The antibody Fv in this study covered a largely polar surface of a DUF2442 domain-containing protein from Clostridium perfringens. Acidic side chains lay across its strands, loops and helices, with an exposed leucine among them and the target's N-terminus at one edge.

Target sequence: MSHIFLGVAPLDGYLLKFYLNSGGFALLDMKPFLEQGDFIILKDLKLFKTVKLDELQGIEWDSVNLSLSRDTIIANMY

Starting Fv: VH: EVQLQQSGAELVKPGASVKISCKASGYVRIRAPSNWVKQSRGKSLEWIGYIIPYTDNTNYNQRFKGKATLTVDKSSSTAYIQLNSLTSEDSAVYYCARNPHPDSFIIKYWGQGTSVTVSS VL: DIVMTQTTSSLSASLGDRVTISCRASQDISYKLNWYQQKPDGTVKLLLYYADLLVSGVPSRFSGSGSGTDYSLTISNLEPEDIATYYCQQGYSLPVTFGGGTKLEIK

Structure prediction before any mutation:
């Protein structure tokens, strides 16, 4: 079975922590995404902190109609 | 959750054009692709292309360039496909379908399909 | 274009059986493979994504496997509602392409 994200939590410094079904966690640094395009609005921490998992193992900020796919998360997380 | 409702079946003559609508209801991700897919009778699914509602940017399967034109009316959350210069080869069911994410091609939400019949 | 091949176009099985539907890509697609069910009335639903991730609400008797160029969909404990045609689809590169489909009939 592929790794499954069980949850996502925003951390200080525009980091996202993903909880894995295998145990442990992974981190995604959102700062590169916040430097250009539509994601710039997530520099507002109130908006950034609204992140949640969606039904296809991606993440979303629905109040501002933004999302990232599982593909993008996996490719950029550490 | 998104629901997609397509316009009704079309019977048209060769050489004509047809325009099919696809109205989205529920939470619409305006930065994600709105796709169109063709299925000829007894055949597989063919991806025609997509349009991004937020930007109006399109990407067409080369096989459908000149045949299909994709547009969107953001105020009504409705996507359209126009098919031009119809021949019997264009007789098919046409689906609208949407990805939940702009950066992947996982097509989760599907319309009910619209049958187009081109009679000679 | 990436060609998706489902060599079995039609498959007949009994209720309660386990069946496997194969899909091959013309190049490595790095598990960016999705499975769709099309019911006889034309309704299309996503079943699995990323080769083996099950969409919420899809019965657990559906499972997927594979990597590289070779992928499969397994349906265990067949039920009457599983009468459908099953399509694989690669999401690796544009244009998006589908396999030819495998029609499942239950005797």

All structures were computed, and calculation rather than experiment decided whether a substitution helped, hurt or made no difference to binding. Binder residues are marked HC (heavy chain) or LC (light chain), and unmarked residues belong to the target. Numbering runs sequentially along each chain, not by an antibody scheme.

In the starting model, CDR-H1 lay against D38, E60 and the stretch around N65, CDR-H3 covered D54 to L56 and reached S69 and T72, and CDR-L2 met S2, R70 and D71. Each variant was built on and compared with the reference, the best design up to that point.

## Variant 1: HC I106V + LC Y50S

With HC I106V + LC Y50S, the modelled interface improved. HC V106, in CDR-H3, still packed against L56 despite being a methylene smaller than isoleucine. In CDR-L2, LC Y50 had rested on R70 and D71 and hydrogen-bonded to the D71 backbone, whereas serine only grazed those residues.

Giving up contacts alongside a gain suggested that a bulky ring might carry a cost beside these charged helix residues, although the pair could not show which substitution mattered. Both were carried forward in the new reference.

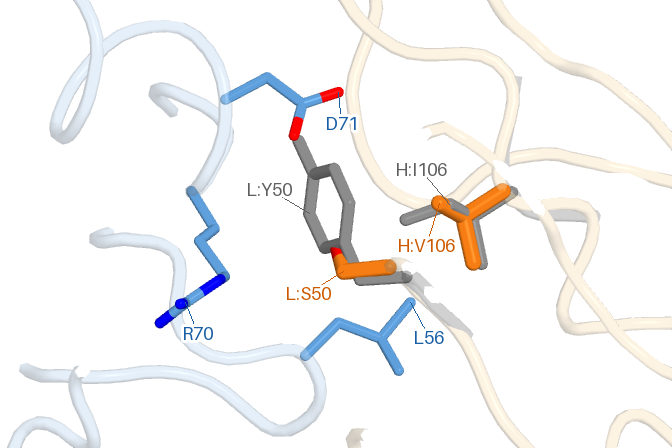
LC Y50S and HC I106V near L56, R70 and D71, with old side chains in gray, new ones in orange and target residues in blue. Each close-up shows one of several predicted models, with close polar atoms joined by dashes; the description keeps to bonds found in a majority of the models.

## Variant 2: HC R31I

HC R31I weakened the modelled interaction. This CDR-H1 arginine had formed a salt bridge with D38, packed against D38 and L66, and hydrogen-bonded to the N65 backbone. Isoleucine, short and uncharged, merely brushed N65 and S67.

Nearby, HC Y27 and HC V28 lost hydrogen bonds to D62 and N65, and HC R29 lost its salt bridge with D54. A new hydrogen bond from HC S104 to D71 evidently did not compensate, and the arginine stayed.

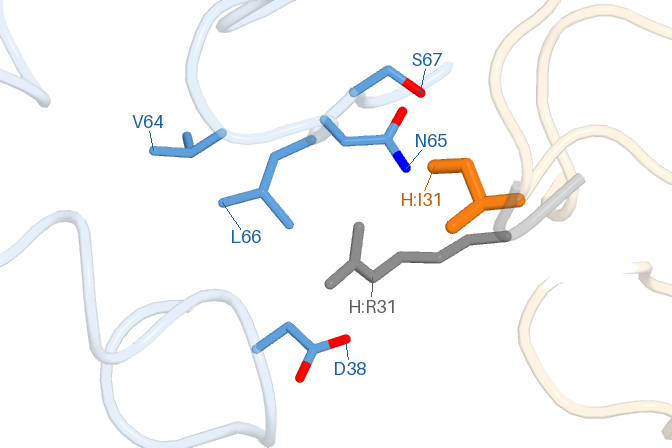
HC R31I with D38, V64, N65, L66 and S67 of the target.

## Variant 3: HC Y54L + LC S50Y

The calculation disfavored HC Y54L + LC S50Y. In CDR-H2, HC position 54 made only glancing contact with D38 as either tyrosine or leucine. The restored LC Y50 packed on R70 and D71, without its original backbone hydrogen bond, and LC K32 gained a salt bridge with D71. These added contacts did not account for the decline, and the reference was kept.

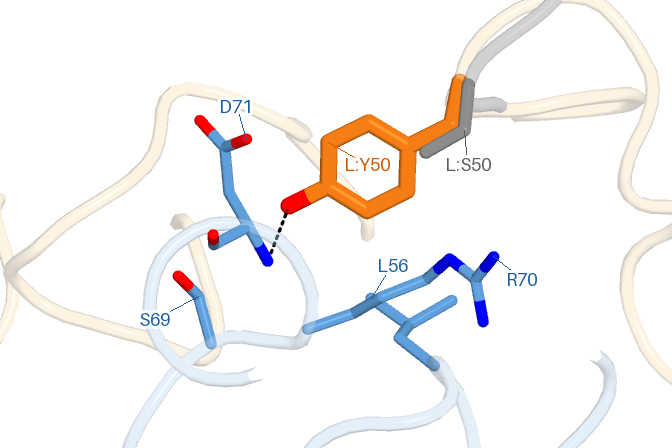
LC S50Y shown with target residues L56, S69, R70 and D71.

## Variant 4: HC D103N + LC Y49R

HC D103N + LC Y49R ranked far worse and was discarded. The complex could not be placed reliably, so no new contacts could be described. In the reference, HC D103 of CDR-H3 hydrogen-bonded to T72 and to both the side chain and backbone of S69, while the framework residue LC Y49 lay against L56 and Q57.

Asparagine replaces an accepting oxygen with a donor group, which may have upset that network. Arginine may also have been a poor substitute for an aromatic ring against leucine. Either or both could have been responsible.

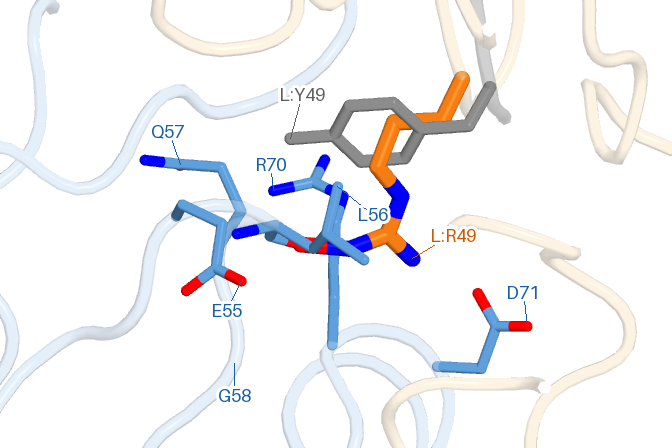
LC Y49R with E55, L56, Q57, G58, R70 and D71 of the target.

## Variant 5: LC Y31K + LC L53G

The modelled interface deteriorated with LC Y31K + LC L53G, and neither was retained. LC Y31, in CDR-L1, had only skimmed M1, and lysine found no consistent partner. LC L53, in CDR-L2, had packed against R70, whereas glycine made just a faint contact with M1.

LC Y49 and LC D52 now packed on M1, LC D52 lost its hydrogen bond to S2, and the HC P100 backbone gained one to S67. Uncovering R70, whose long aliphatic stem suits a leucine neighbor, was a plausible cost, though it was not tested alone.

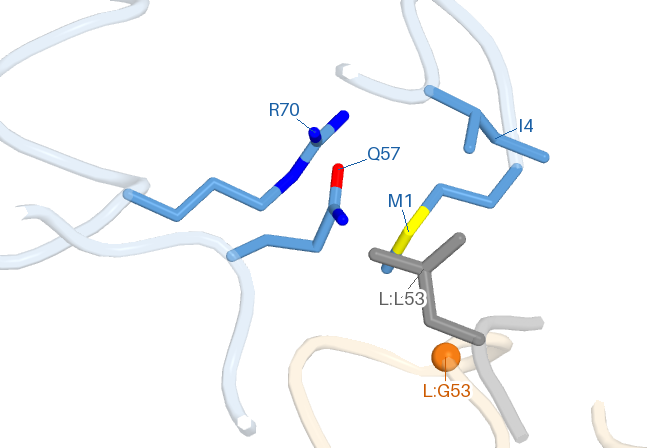
LC L53G and the target's M1, I4, Q57 and R70.

## Variant 6: HC R31A

Trimming the CDR-H1 arginine with HC R31A gave a weaker modelled interaction. Alanine retained only a light touch on N65, with no salt bridge to D38 or packing on L66. HC Y27, HC V28 and HC R29 lost the same polar contacts as in variant 2. Since a small side chain also fell short, isoleucine's branching was unlikely to have been the whole problem. The reference stood.

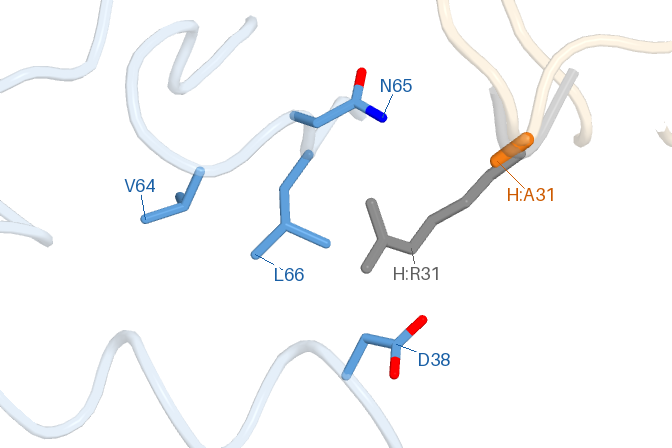
HC R31A beside target residues D38, V64, N65 and L66.

## Variant 7: HC R31F

HC R31F was disfavored by the calculation. Phenylalanine was large enough to pack on D38, but could neither pair with its charge nor donate a side-chain hydrogen bond to the N65 backbone. The backbones of HC V28 and HC I30 also let go of N65, while HC S104 bonded to D71 and LC L53 reached I4. Bulk alone apparently could not replace arginine, which was kept.

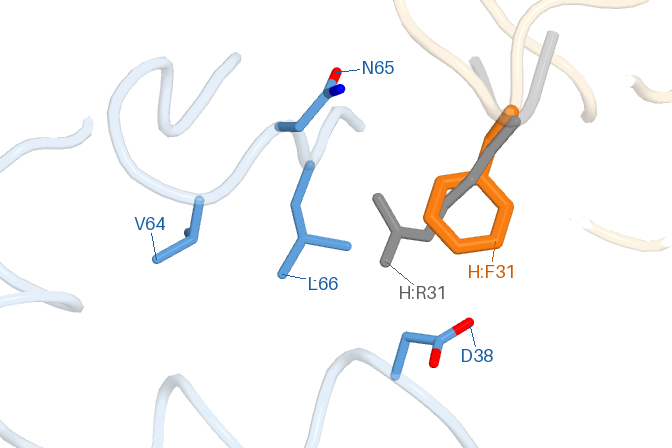
HC R31F drawn with D38, V64, N65 and L66 of the target.

## Variant 8: LC D52K

The charge reversal LC D52K left the ranking essentially unchanged. The CDR-L2 aspartate had hydrogen-bonded to S2, which lysine barely reached, and elsewhere HC Y27 gained a hydrogen bond to D62. A bond to a loop at the chain's end may be worth little, since water can readily replace it. The substitution was not adopted.

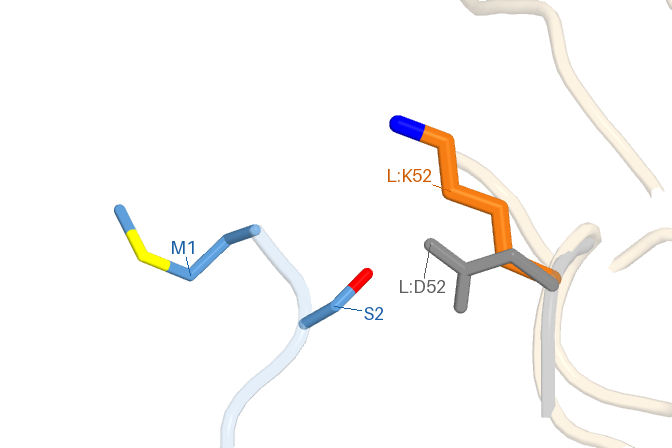
LC D52K next to the target's M1 and S2.

## Variant 9: HC R31L + LC S50A

Combining HC R31L + LC S50A ranked worse than the reference, which remained in place. Leucine sat only loosely against D38, N65 and L66, lacking arginine's salt bridge and hydrogen bond. HC V28 and HC I30 lost their backbone bonds to N65 and HC R29 its pairing with D54, though HC S104 bonded to D71.

LC A50 grazed S2 and R70, much as serine had grazed R70 and D71. The earlier single substitutions made arginine's removal the likelier cause, leaving the effect of alanine unresolved.

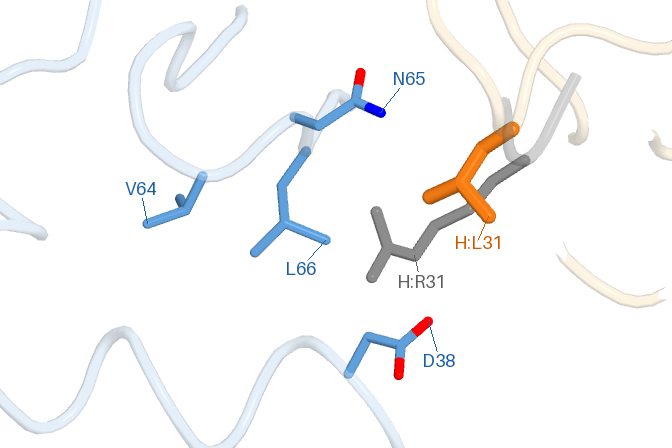
HC R31L among target residues D38, V64, N65 and L66.

## Variant 10: LC S30G + LC S50Y

Under LC S30G + LC S50Y, the modelled interaction grew weaker. LC position 30, in CDR-L1, had no lasting target contact before or after. LC Y50 again packed on R70 and D71, LC K32 again paired with D71, and LC D52 lost its bond to S2.

Tyrosine was the feature shared with variant 3 and thus the main suspect, although glycine could have loosened its own loop. Neither substitution went forward.

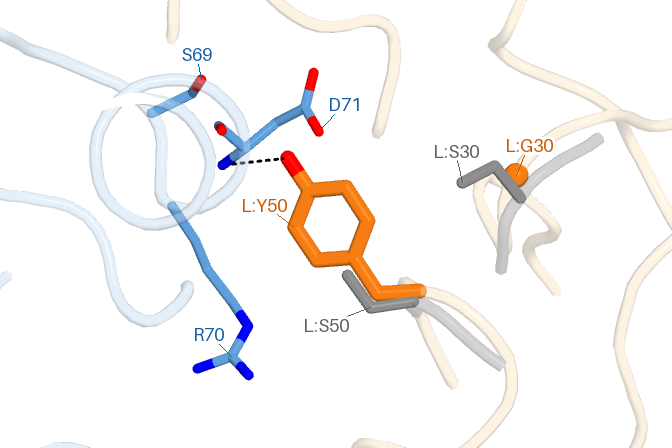
LC S50Y and LC S30G, with S69, R70 and D71 of the target.

## Variant 11: LC K32Q

LC K32Q ranked about level with the reference and was not taken up. Lysine and glutamine both packed on D71, suggesting that this CDR-L1 position did not need a positive charge.

HC S104 gained its bond to D71, while HC Y27 lost contact with D62 and HC V28 its bond to N65. Because these CDR-H1 contacts could disappear without a net penalty, their loss probably did not by itself explain the HC R31 results.

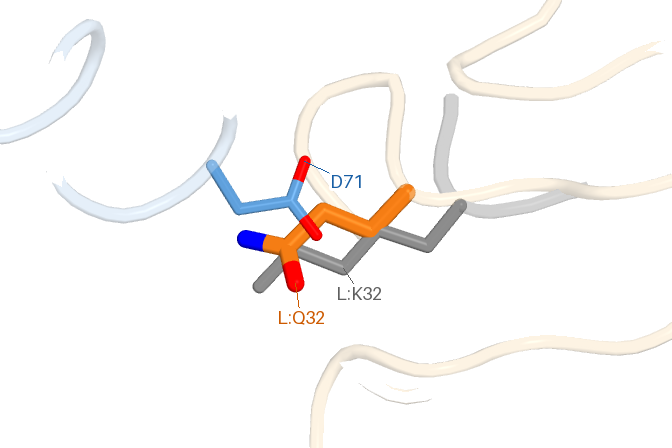
LC K32Q alongside the target's D71.

## Variant 12: HC Y109E

HC Y109E made no appreciable difference to the modelled interaction. At the end of CDR-H3, tyrosine's hydrogen bond to E55 gave way to a glutamate close to that same acidic residue. HC S104 again bonded to D71, and HC Y27 released D62.

Like charges would ordinarily repel, so the contacts did not readily explain this tolerance; solvent may have screened the pair. Tyrosine was retained.

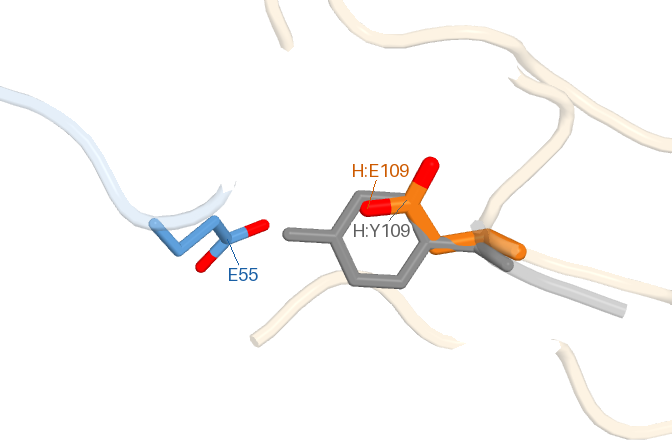
HC Y109E near E55 of the target.

## Variant 13: HC P100M

HC P100M strengthened the modelled interaction. Within CDR-H3, proline had packed only on L56, whereas methionine extended across D54, E55 and L56. The framework residue LC L46 also came to rest on L56, HC S104 bonded to D71, and LC K32 stopped packing on D71.

A long, flexible, nonpolar side chain plausibly covered the leucine and the carbon portions of its acidic neighbors more fully. The HC S104 bond was a less convincing explanation, having also appeared in neutral and disfavored variants. This design became the reference.

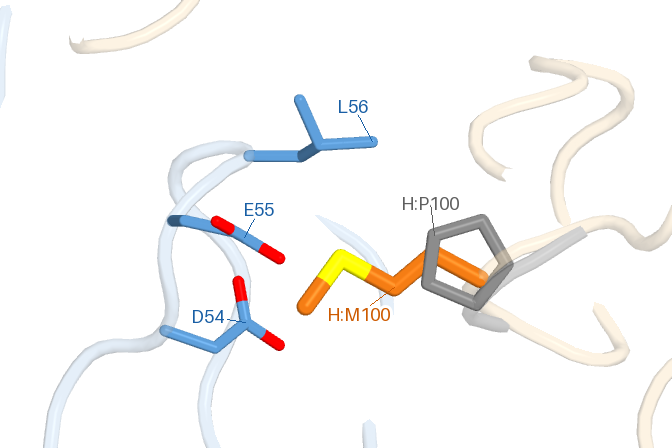
HC P100M with target residues D54, E55 and L56.

## Variant 14: HC R31L + HC M100S

HC R31L + HC M100S caused the modelled interface to deteriorate. Leucine again made only marginal contact with D38, N65 and L66, and HC S100 packed on L56 without methionine's reach to D54 and E55. HC Y27 and HC R29 lost packing on N65 and D54, respectively, while the HC D103 backbone gained a bond to S69.

Both substitutions removed contacts that had seemed useful, so their shares of the decline could not be separated. The reference was unchanged.

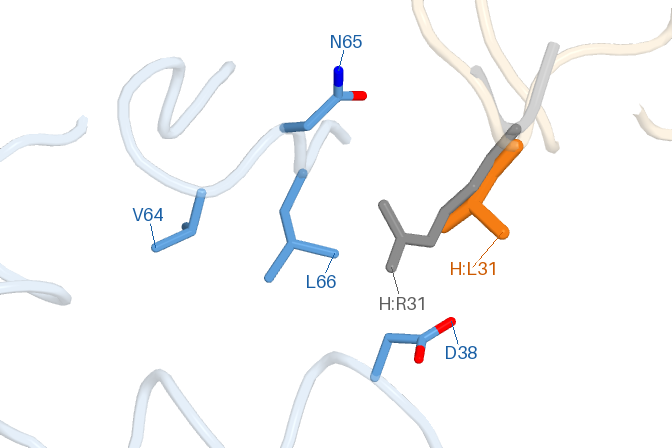
HC R31L shown against the target's D38, V64, N65 and L66.

## Variant 15: HC Y54L

On its own, HC Y54L was neither favored nor disfavored by the calculation, and it was left out. Both side chains stayed at the fringe of D38. HC I30 gained packing on N65, and HC E1 no longer sat close to the like-charged E55. This neutrality, albeit on a later reference, pointed toward LC S50Y as the liability in variant 3.

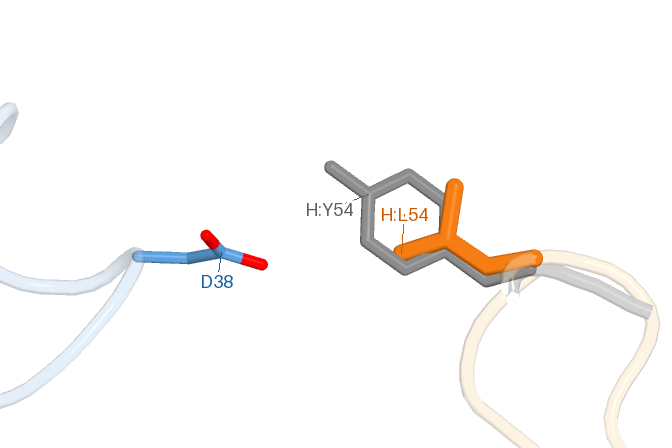
HC Y54L beside D38 of the target.

## Variant 16: LC S50Y

LC S50Y alone ranked worse, so serine stayed. Serine had lightly touched S2, R70 and D71, whereas tyrosine packed on D71. HC E1 again ceased to lie near E55.

This isolated the penalty suspected in variants 3 and 10, and suggested that LC Y50S had contributed to the gain in variant 1. The contacts did not reveal why, though a ring might hinder hydration of the D71 carboxylate.

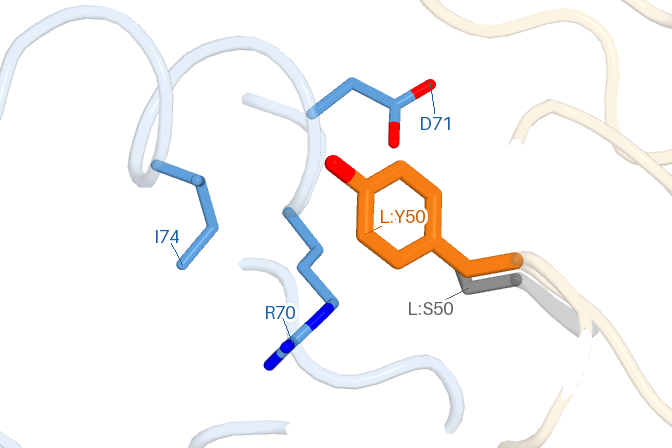
LC S50Y with R70, D71 and I74 of the target.

## The final design

Variant 13 was the best design overall. It carried HC P100M + HC I106V + LC Y50S, ranked far better than the starting Fv, and had a confidently predicted interface.

Final Fv: VH: EVQLQQSGAELVKPGASVKISCKASGYVRIRAPSNWVKQSRGKSLEWIGYIIPYTDNTNYNQRFKGKATLTVDKSSSTAYIQLNSLTSEDSAVYYCARNMHPDSFVIKYWGQGTSVTVSS VL: DIVMTQTTSSLSASLGDRVTISCRASQDISYKLNWYQQKPDGTVKLLLYSADLLVSGVPSRFSGSGSGTDYSLTISNLEPEDIATYYCQQGYSLPVTFGGGTKLEIK

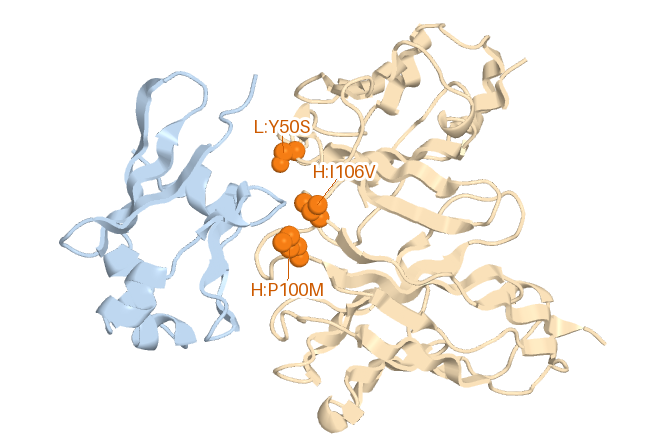
The whole final complex, with the target in pale blue, the binder in pale orange and side chains that differ from the start as orange spheres.

## What the predictions favored

The predictions favored arginine at HC 31, where length, charge and hydrogen bonding together served D38, L66 and the N65 backbone. Every nonpolar replacement tried there was disfavored. Around L56, they favored methionine at HC 100, accompanied by HC V106, LC L46 and LC Y49, although valine's own contribution was never isolated. Beside R70 and D71, they preferred a small serine at LC 50 to tyrosine, despite the ring's closer packing.

The final model also held salt bridges from HC R29 to D54 and E60, backbone bonds from HC V28 and HC I30 to N65, and hydrogen bonds from HC H101 to D54 and from HC D103 to S69 and T72, none of which was probed singly. HC D103N + LC Y49R was the combination most clearly to avoid, and LC Y31K + LC L53G was also disfavored. LC 32, LC 52, HC 54 and HC 109 tolerated the substitutions tried. Overall, the calculations favored an arginine at D38, broad nonpolar cover over L56, and little bulk at LC 50 facing D71.